# Designing a minibinder against a Bacillaceae four helix bundle protein

The target is a four helix bundle protein from Bacillaceae.

Target sequence: MNFTKKGDDGTMANFRNEQAYILAIEVVQDIYRIIGIVPENERSLVDQGVRAINSVILNIAEGFGQIYRGKRVNNLNDALASAMEVMAFLDILLQIGYLNQEEYRSINYKLYRISKRLRDLNNQEIERLVNGEKYTALIGKK

Starting binder sequence: MLSREEVLRYLSLYSEFQKEFGKGGNVKQAASFMSRYLTPEQVEKALEIFYPGDPELLEYLRR

The predicted pose of the binder on its target:
């Protein structure tokens, strides 16, 4: 008999250990620093970028909560698309002067790592679907 | 088992369905959407990827 000890007090900590999630949280912090220097009358300018990075984070968490593998792949693909959206938003901020080159490169590298990790995860999940594994590990867990 | 090409095609169609119907789309809406591009047999295979064992899917397949 294998007793699974406490560690599941209503949290799914596995998505919190995911590197793409950790990096996305860091990018949230980076974006909040940028909006702190954006004039108050232009703060709507950064709202789109905030929504995009939030979408990355939320789709990763949602994907890790999926019982159905096909839906997990869909969530992770949406997270990847949102990460591309954040990259485009950083290009805008650089062009209009709210980022210097050093800040841009640092944040953009985090998004590159996020994107690569999400692609790798999705490829693994797609291979599992090809092998007929329609359910994630969550289907039988207590 | 599905081939890799089948899985990728069905994932792509599901993504297009989600763009049109949002995350709130249901099995019947997904089936209707996919029927525009897939044979009935293919629709059943595709729905099993996204709704395996779903009571609404099982009800749909009984027809």

All structures and binding outcomes here come from computation, and none has been measured.

## The binder's first helix and its neighbours

What happens with glutamate in place of the binder's Gln18?

Result: Predicted binding is about the same, so the starting sequence remains the parent, the best design so far and the base for the next swap. Both side chains hydrogen-bond to the target's Asn74. Glutamate also brings a negative charge near the target's Asp78, and the binder's Tyr14 stops packing on Asn74, with little net effect.

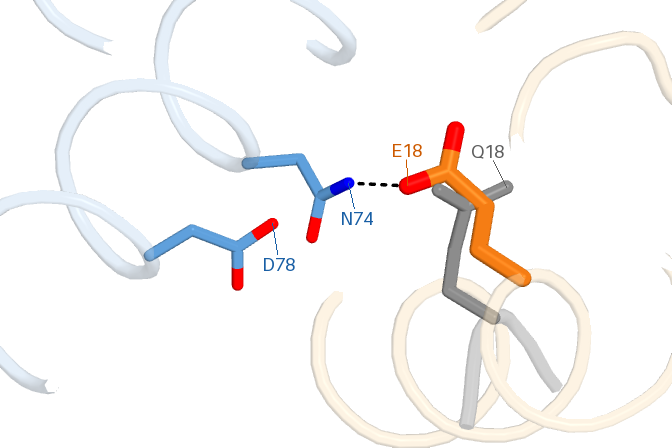
Glutamate in place of Gln18 near Asn74 and Asp78, with the old side chain gray, the new one orange and target residues blue. Here and below, any dashes link polar atoms that lie close in one sampled model; the discussion ignores those that don't recur across predictions.

How does the binder fare with tyrosine in place of Leu11, also in the first helix?

Result: Predicted binding is far weaker, and the parent stays. Leucine packs against the target's Val73 and Ile126, whereas the tyrosine design cannot be placed on the target with confidence. A larger ring with a polar tip probably fits this hydrophobic patch poorly.

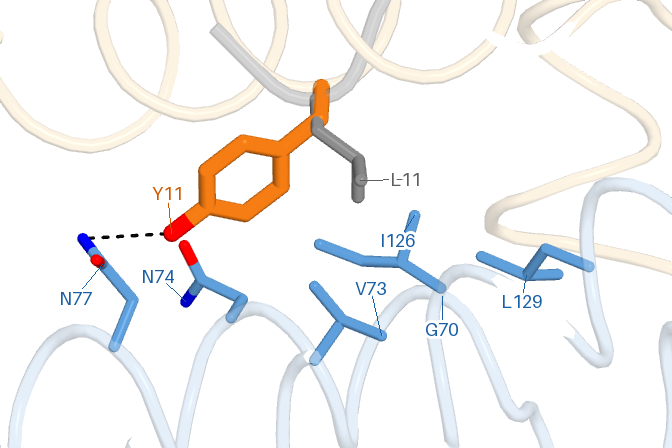
Tyrosine in place of Leu11, with target residues including Val73, Ile126 and Leu129.

What about lysine in place of Met1, at the binder's tip, together with aspartate in place of Glu48, in its third helix?

Result: This design has stronger predicted binding and becomes the parent. Lysine rests on the target's Asn131, as methionine does. Aspartate keeps the salt bridge to the target's Lys134 and also packs against it. The shorter acid may make a snugger pair, but neither swap can be credited alone.

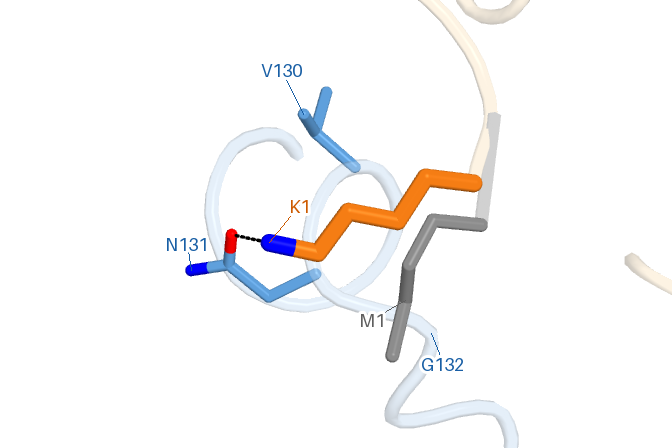
Lysine in place of Met1, beside the target's Val130, Asn131 and Gly132.

Does serine in place of the binder's Leu2 make a difference?

Result: Predicted binding hardly changes, and the parent is kept. Either residue only grazes the target's Val130, which suggests that this position near the chain's start contributes little.

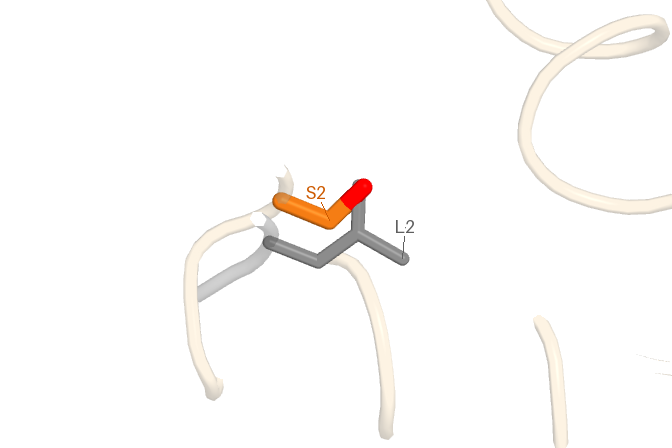
Serine in place of Leu2, with no target residue close enough to be drawn.

## The binder's loops and second helix

What follows from tyrosine in place of both Gln18, in the binder's first helix, and Pro52, in the loop after its third?

Result: The pair weakens predicted binding and is dropped. In the parent, Gln18 hydrogen-bonds to the target's Asn74, while Pro52 nestles against the target's Tyr68, Lys134 and Tyr135 and makes a backbone hydrogen bond to Tyr135. The new design has no reliable modelled position. Either bulky ring could be responsible, and removing proline may also loosen the loop.

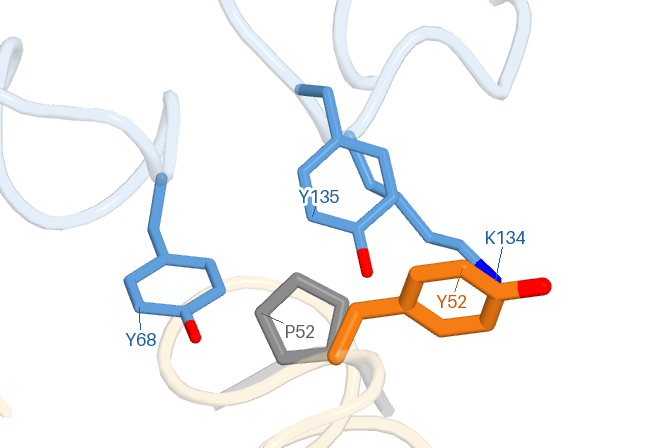
Tyrosine in place of Pro52, with the target's Tyr68, Lys134 and Tyr135.

What does leucine do in place of Lys23, in the loop after the binder's first helix?

Result: Predicted binding is weaker, so lysine stays. It forms a salt bridge with the target's Glu62, while leucine finds no lasting contact. An uncharged side chain cannot pair with that acid, which probably explains the loss.

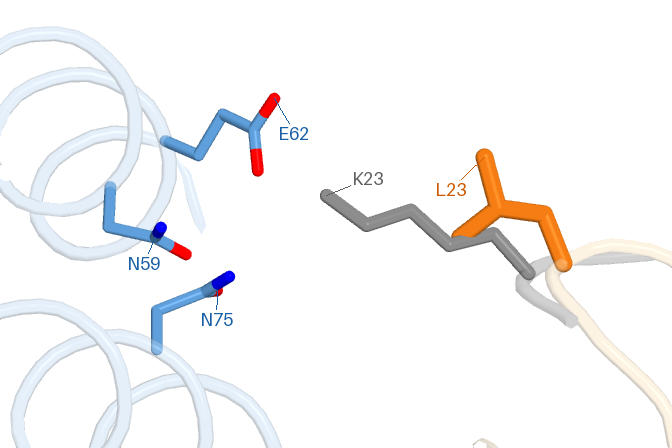
Leucine in place of Lys23, with the target's Asn59, Glu62 and Asn75.

And valine in place of Ala30, in the binder's second helix?

Result: Predicted binding is stronger, making this the new parent. Neither residue is in steady touch with the target, so direct contacts do not explain the gain. Elsewhere, the binder's Leu11 gains packing on the target's Leu129, and the binder's Asp54 gains a hydrogen bond to the target's Tyr68. Valine may adjust how the binder's own helices sit together.

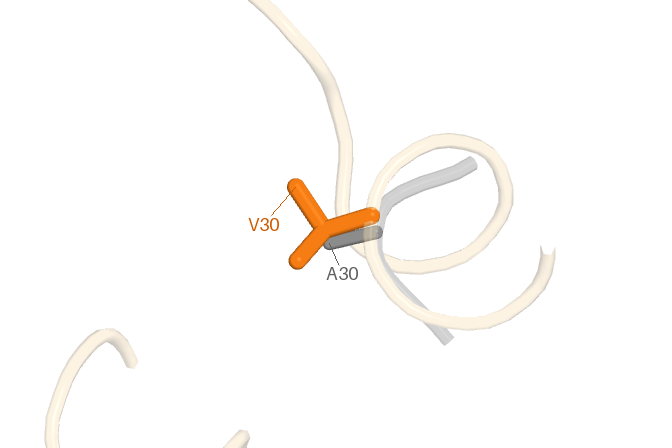
Valine in place of Ala30, with no target residue near enough to show.

## The third helix and the loop beyond it

What comes of combining glutamate in place of the binder's Gln18 with two third-helix swaps, valine in place of Ile49 and methionine in place of Phe50?

Result: Together they give stronger predicted binding, and all three carry forward. Glu18 keeps the hydrogen bond to the target's Asn74, again close to the like charge of Asp78. Val49 still packs on the target's Leu129 but lacks Ile49's backbone hydrogen bond to Gly70. Met50 covers the target's Lys71 as well as Gly70, where phenylalanine covers only Gly70, and the binder's Leu11 now reaches Gly70 too.

Glutamate alone makes little difference in the earlier design, so the third-helix swaps are the likelier source, though neither is isolated.

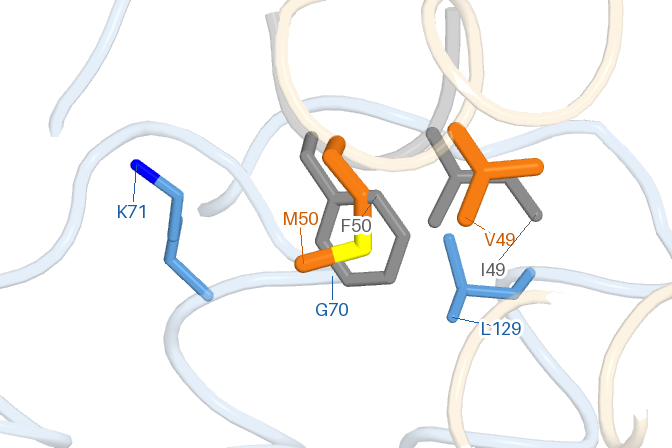
Methionine in place of Phe50 and valine in place of Ile49, with the target's Gly70, Lys71 and Leu129.

How does methionine in place of the binder's loop residue Tyr51 turn out?

Result: Predicted binding becomes much weaker, and the swap is discarded. Tyrosine packs on the target's Lys71, but methionine merely brushes the target's Tyr68. The binder's Tyr14 and Glu18 also lose their contacts with the target's Asn74, although Leu11 gains a backbone hydrogen bond to it. A flat ring against lysine's long carbon chain may help seat the whole binder.

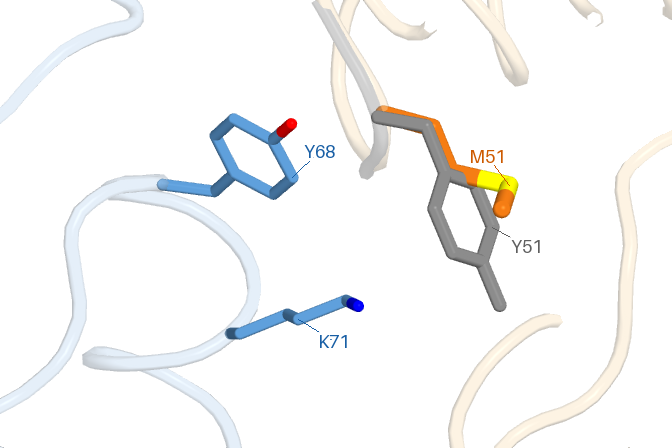
Methionine in place of Tyr51, with the target's Tyr68 and Lys71.

What about tryptophan in place of the same Tyr51?

Result: Here predicted binding is stronger, and this design takes over as parent. Tryptophan keeps the packing on the target's Lys71 and extends it to Tyr68. Taken together, the residues tried here suggest that the site favors a broad aromatic face over a flexible hydrophobic chain.

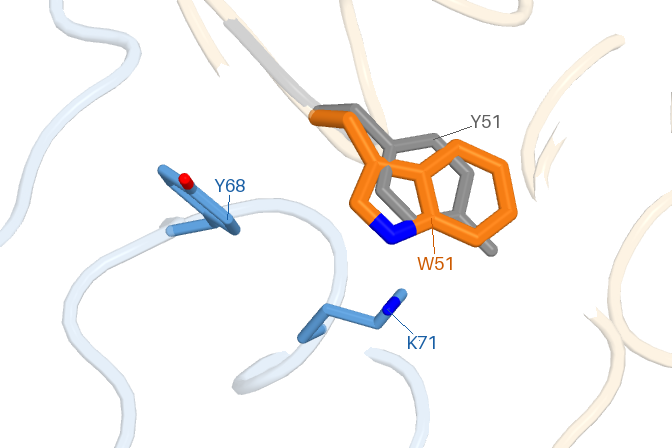
Tryptophan in place of Tyr51, with the target's Tyr68 and Lys71.

What is the effect of leucine in place of Lys1, at the binder's tip, plus methionine in place of its loop residue Asp54?

Result: Far weaker binding is predicted, so neither swap is kept. Position 1 only skims the target's Val130 and Asn131 either way, with leucine also grazing Gly132. Asp54 packs on and hydrogen-bonds to the target's Tyr68, and methionine loses both interactions. That makes position 54 the more plausible cause, though the swaps are not separated.

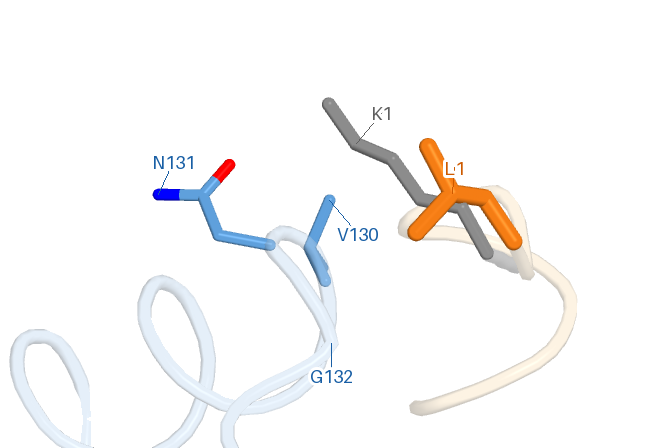
Leucine in place of Lys1, with the target's Val130, Asn131 and Gly132.

What if the binder carries histidine in place of Met50 and glutamine in place of Pro52?

Result: Predicted binding is much weaker, leaving the parent unchanged. There, Met50 lies on the target's Gly70 and Lys71, and Pro52 sits against Tyr68, Lys134 and Tyr135. With both swaps, no trustworthy arrangement of the complex emerges. More polar side chains may suit these packing sites badly, and the loop loses proline's rigidity, but the blame cannot be divided.

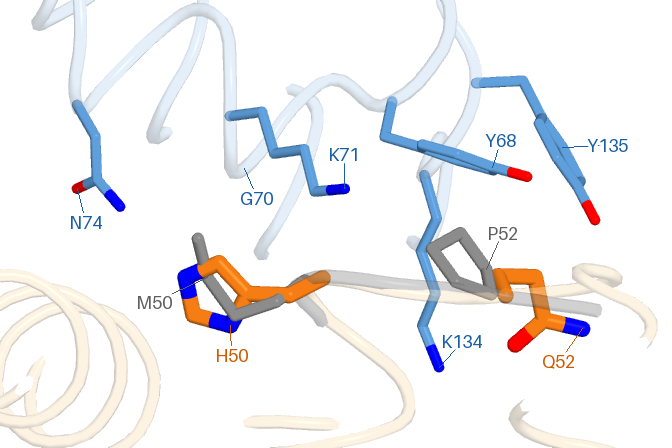
Glutamine in place of Pro52 and histidine in place of Met50, with target residues including Tyr68, Gly70, Lys71 and Tyr135.

How does the binder's third helix respond to glutamine in place of Asp48, isoleucine in place of Val49 and phenylalanine in place of Met50?

Result: Predicted binding stays about level, and the parent stands. Glutamine gives up the salt bridge and only grazes the target's Lys134. Isoleucine packs on the target's Leu129 and makes a backbone hydrogen bond to Gly70, residues that valine scarcely reaches in this parent. Phenylalanine keeps Gly70 but loses Lys71, and the binder's Leu11 shifts from the target's Gly70 to Ile126. The gains and losses may cancel.

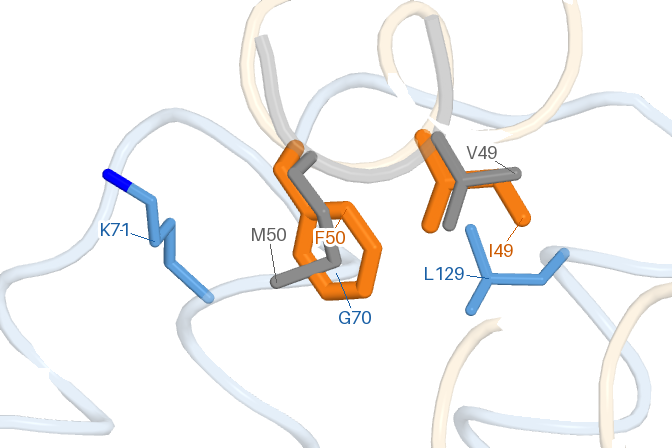
Phenylalanine in place of Met50 and isoleucine in place of Val49, with the target's Gly70, Lys71 and Leu129.

What happens with alanine in place of Gly53, in the binder's loop?

Result: The design is predicted to bind far more weakly and is set aside. Glycine makes only glancing contact with the target's Tyr135, yet with alanine the binder's placement becomes uncertain. Lost contact hardly explains this. Glycine allows backbone angles that other residues resist, and the turn between Pro52 and Asp54 may need them.

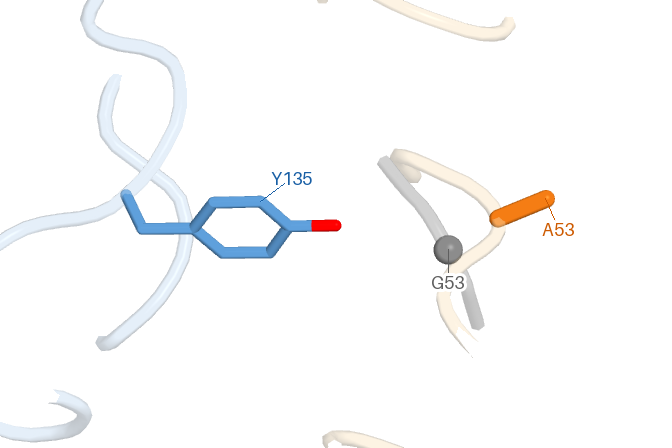
Alanine in place of Gly53, beside the target's Tyr135.

## Across the first and third helices

What do isoleucine in place of the binder's Val7 and phenylalanine in place of Met50 do together?

Result: They make predicted binding stronger, and the design becomes the parent. Ile7 packs on the target's Leu129 and Val130, as valine does, and its extra carbon may fill the space better. Phe50 this time retains both the target's Gly70 and Lys71, while the binder's Leu11 again trades Gly70 for Ile126. Each swap's share is unknown.

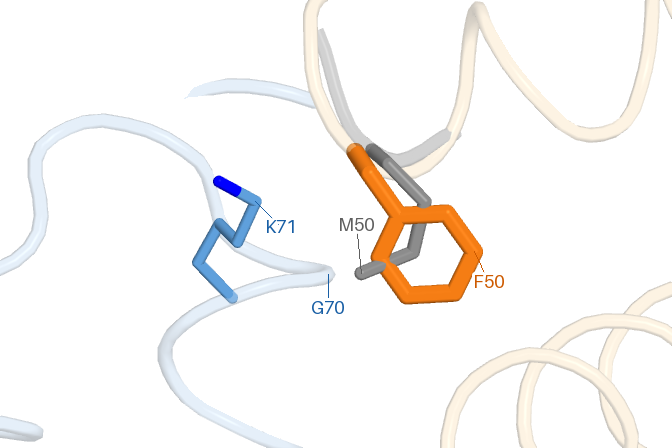
Phenylalanine in place of Met50, with the target's Gly70 and Lys71.

How does threonine in place of Tyr14, in the binder's first helix, compare?

Result: Predicted binding is far weaker, so tyrosine remains. Its ring packs on the target's Lys71 and Asn74, whereas short threonine hardly reaches Asn74. The binder's Arg4, Leu8 and Lys23 lose their respective contacts with the target's Val130, Ile126 and Glu62, though Arg4 gains a hydrogen bond to Asn123. The ring probably steadies the whole helix against the target.

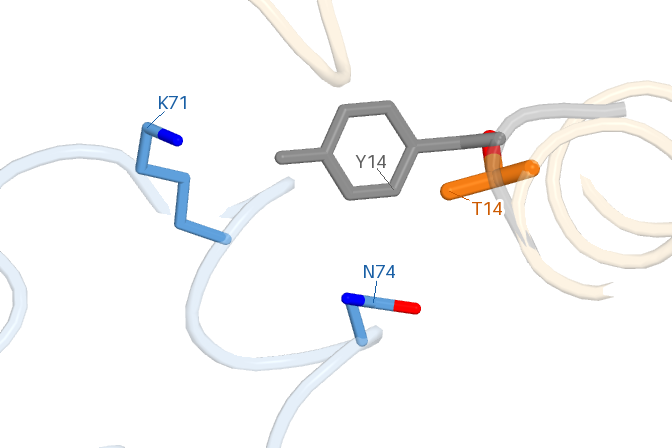
Threonine in place of Tyr14, with the target's Lys71 and Asn74.

What about phenylalanine in place of the binder's Asp48, along with lysine in place of Asp54?

Result: Much weaker predicted binding rules this pair out. Phenylalanine forfeits the salt bridge and packing with the target's Lys134, and lysine forfeits the hydrogen bond and packing with the target's Tyr68, each leaving only a faint touch. Since an earlier design loses the Lys134 bridge with little net change, position 54 may matter more, though both designs mix several swaps.

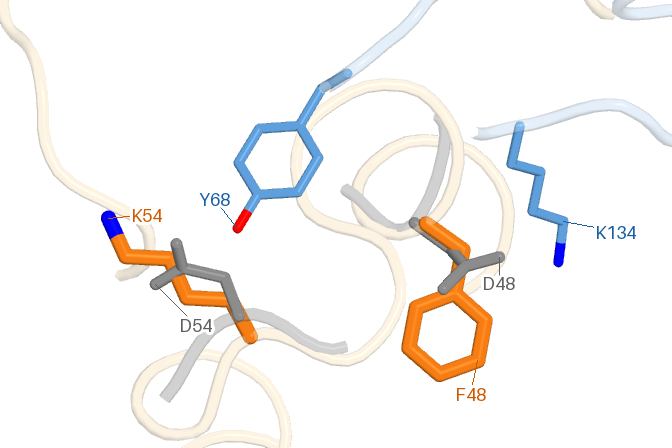
Phenylalanine in place of Asp48 and lysine in place of Asp54, with the target's Tyr68 and Lys134.

## What the target wants from a binder

The best design overall is the parent that gains Ile7 and Phe50. Its interface is modelled with confidence, and its predicted binding is far stronger than at the start.

Final binder sequence: KLSREEILRYLSLYSEFEKEFGKGGNVKQVASFMSRYLTPEQVEKALDVFWPGDPELLEYLRR

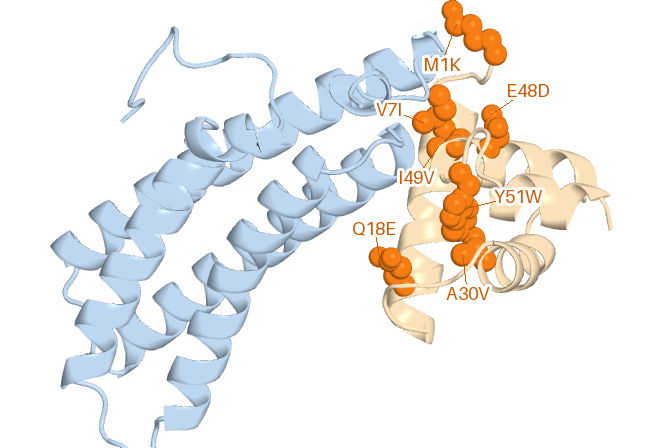
The whole final complex, with the target pale blue, the binder pale orange and side chains that differ from the start as orange spheres.

The predictions favor aliphatic side chains at binder positions 7, 8 and 11, covering the target's Val73, Ile126, Leu129 and Val130, although Leu8 is never varied. Around the target's Lys71 they favor rings, with tyrosine at binder position 14 and tryptophan at 51. Position 50 accepts phenylalanine or methionine against the target's Gly70 and Lys71.

They also favor keeping the binder's Pro52, Gly53 and Asp54 loop beside the target's Tyr68 and Tyr135, and a positive charge at binder position 23 for the target's Glu62. Glutamine or glutamate at 18 serves the target's Asn74. Aspartate at 48 pairs with the target's Lys134, though the evidence that it is needed is mixed. Away from the interface, valine is preferred to alanine at 30.

The swaps to avoid, by these predictions, are tyrosine at 11, threonine at 14, leucine at 23, methionine at 51 and alanine at 53. Every design that replaces Pro52 or Asp54 also has weaker predicted binding, though always alongside another swap.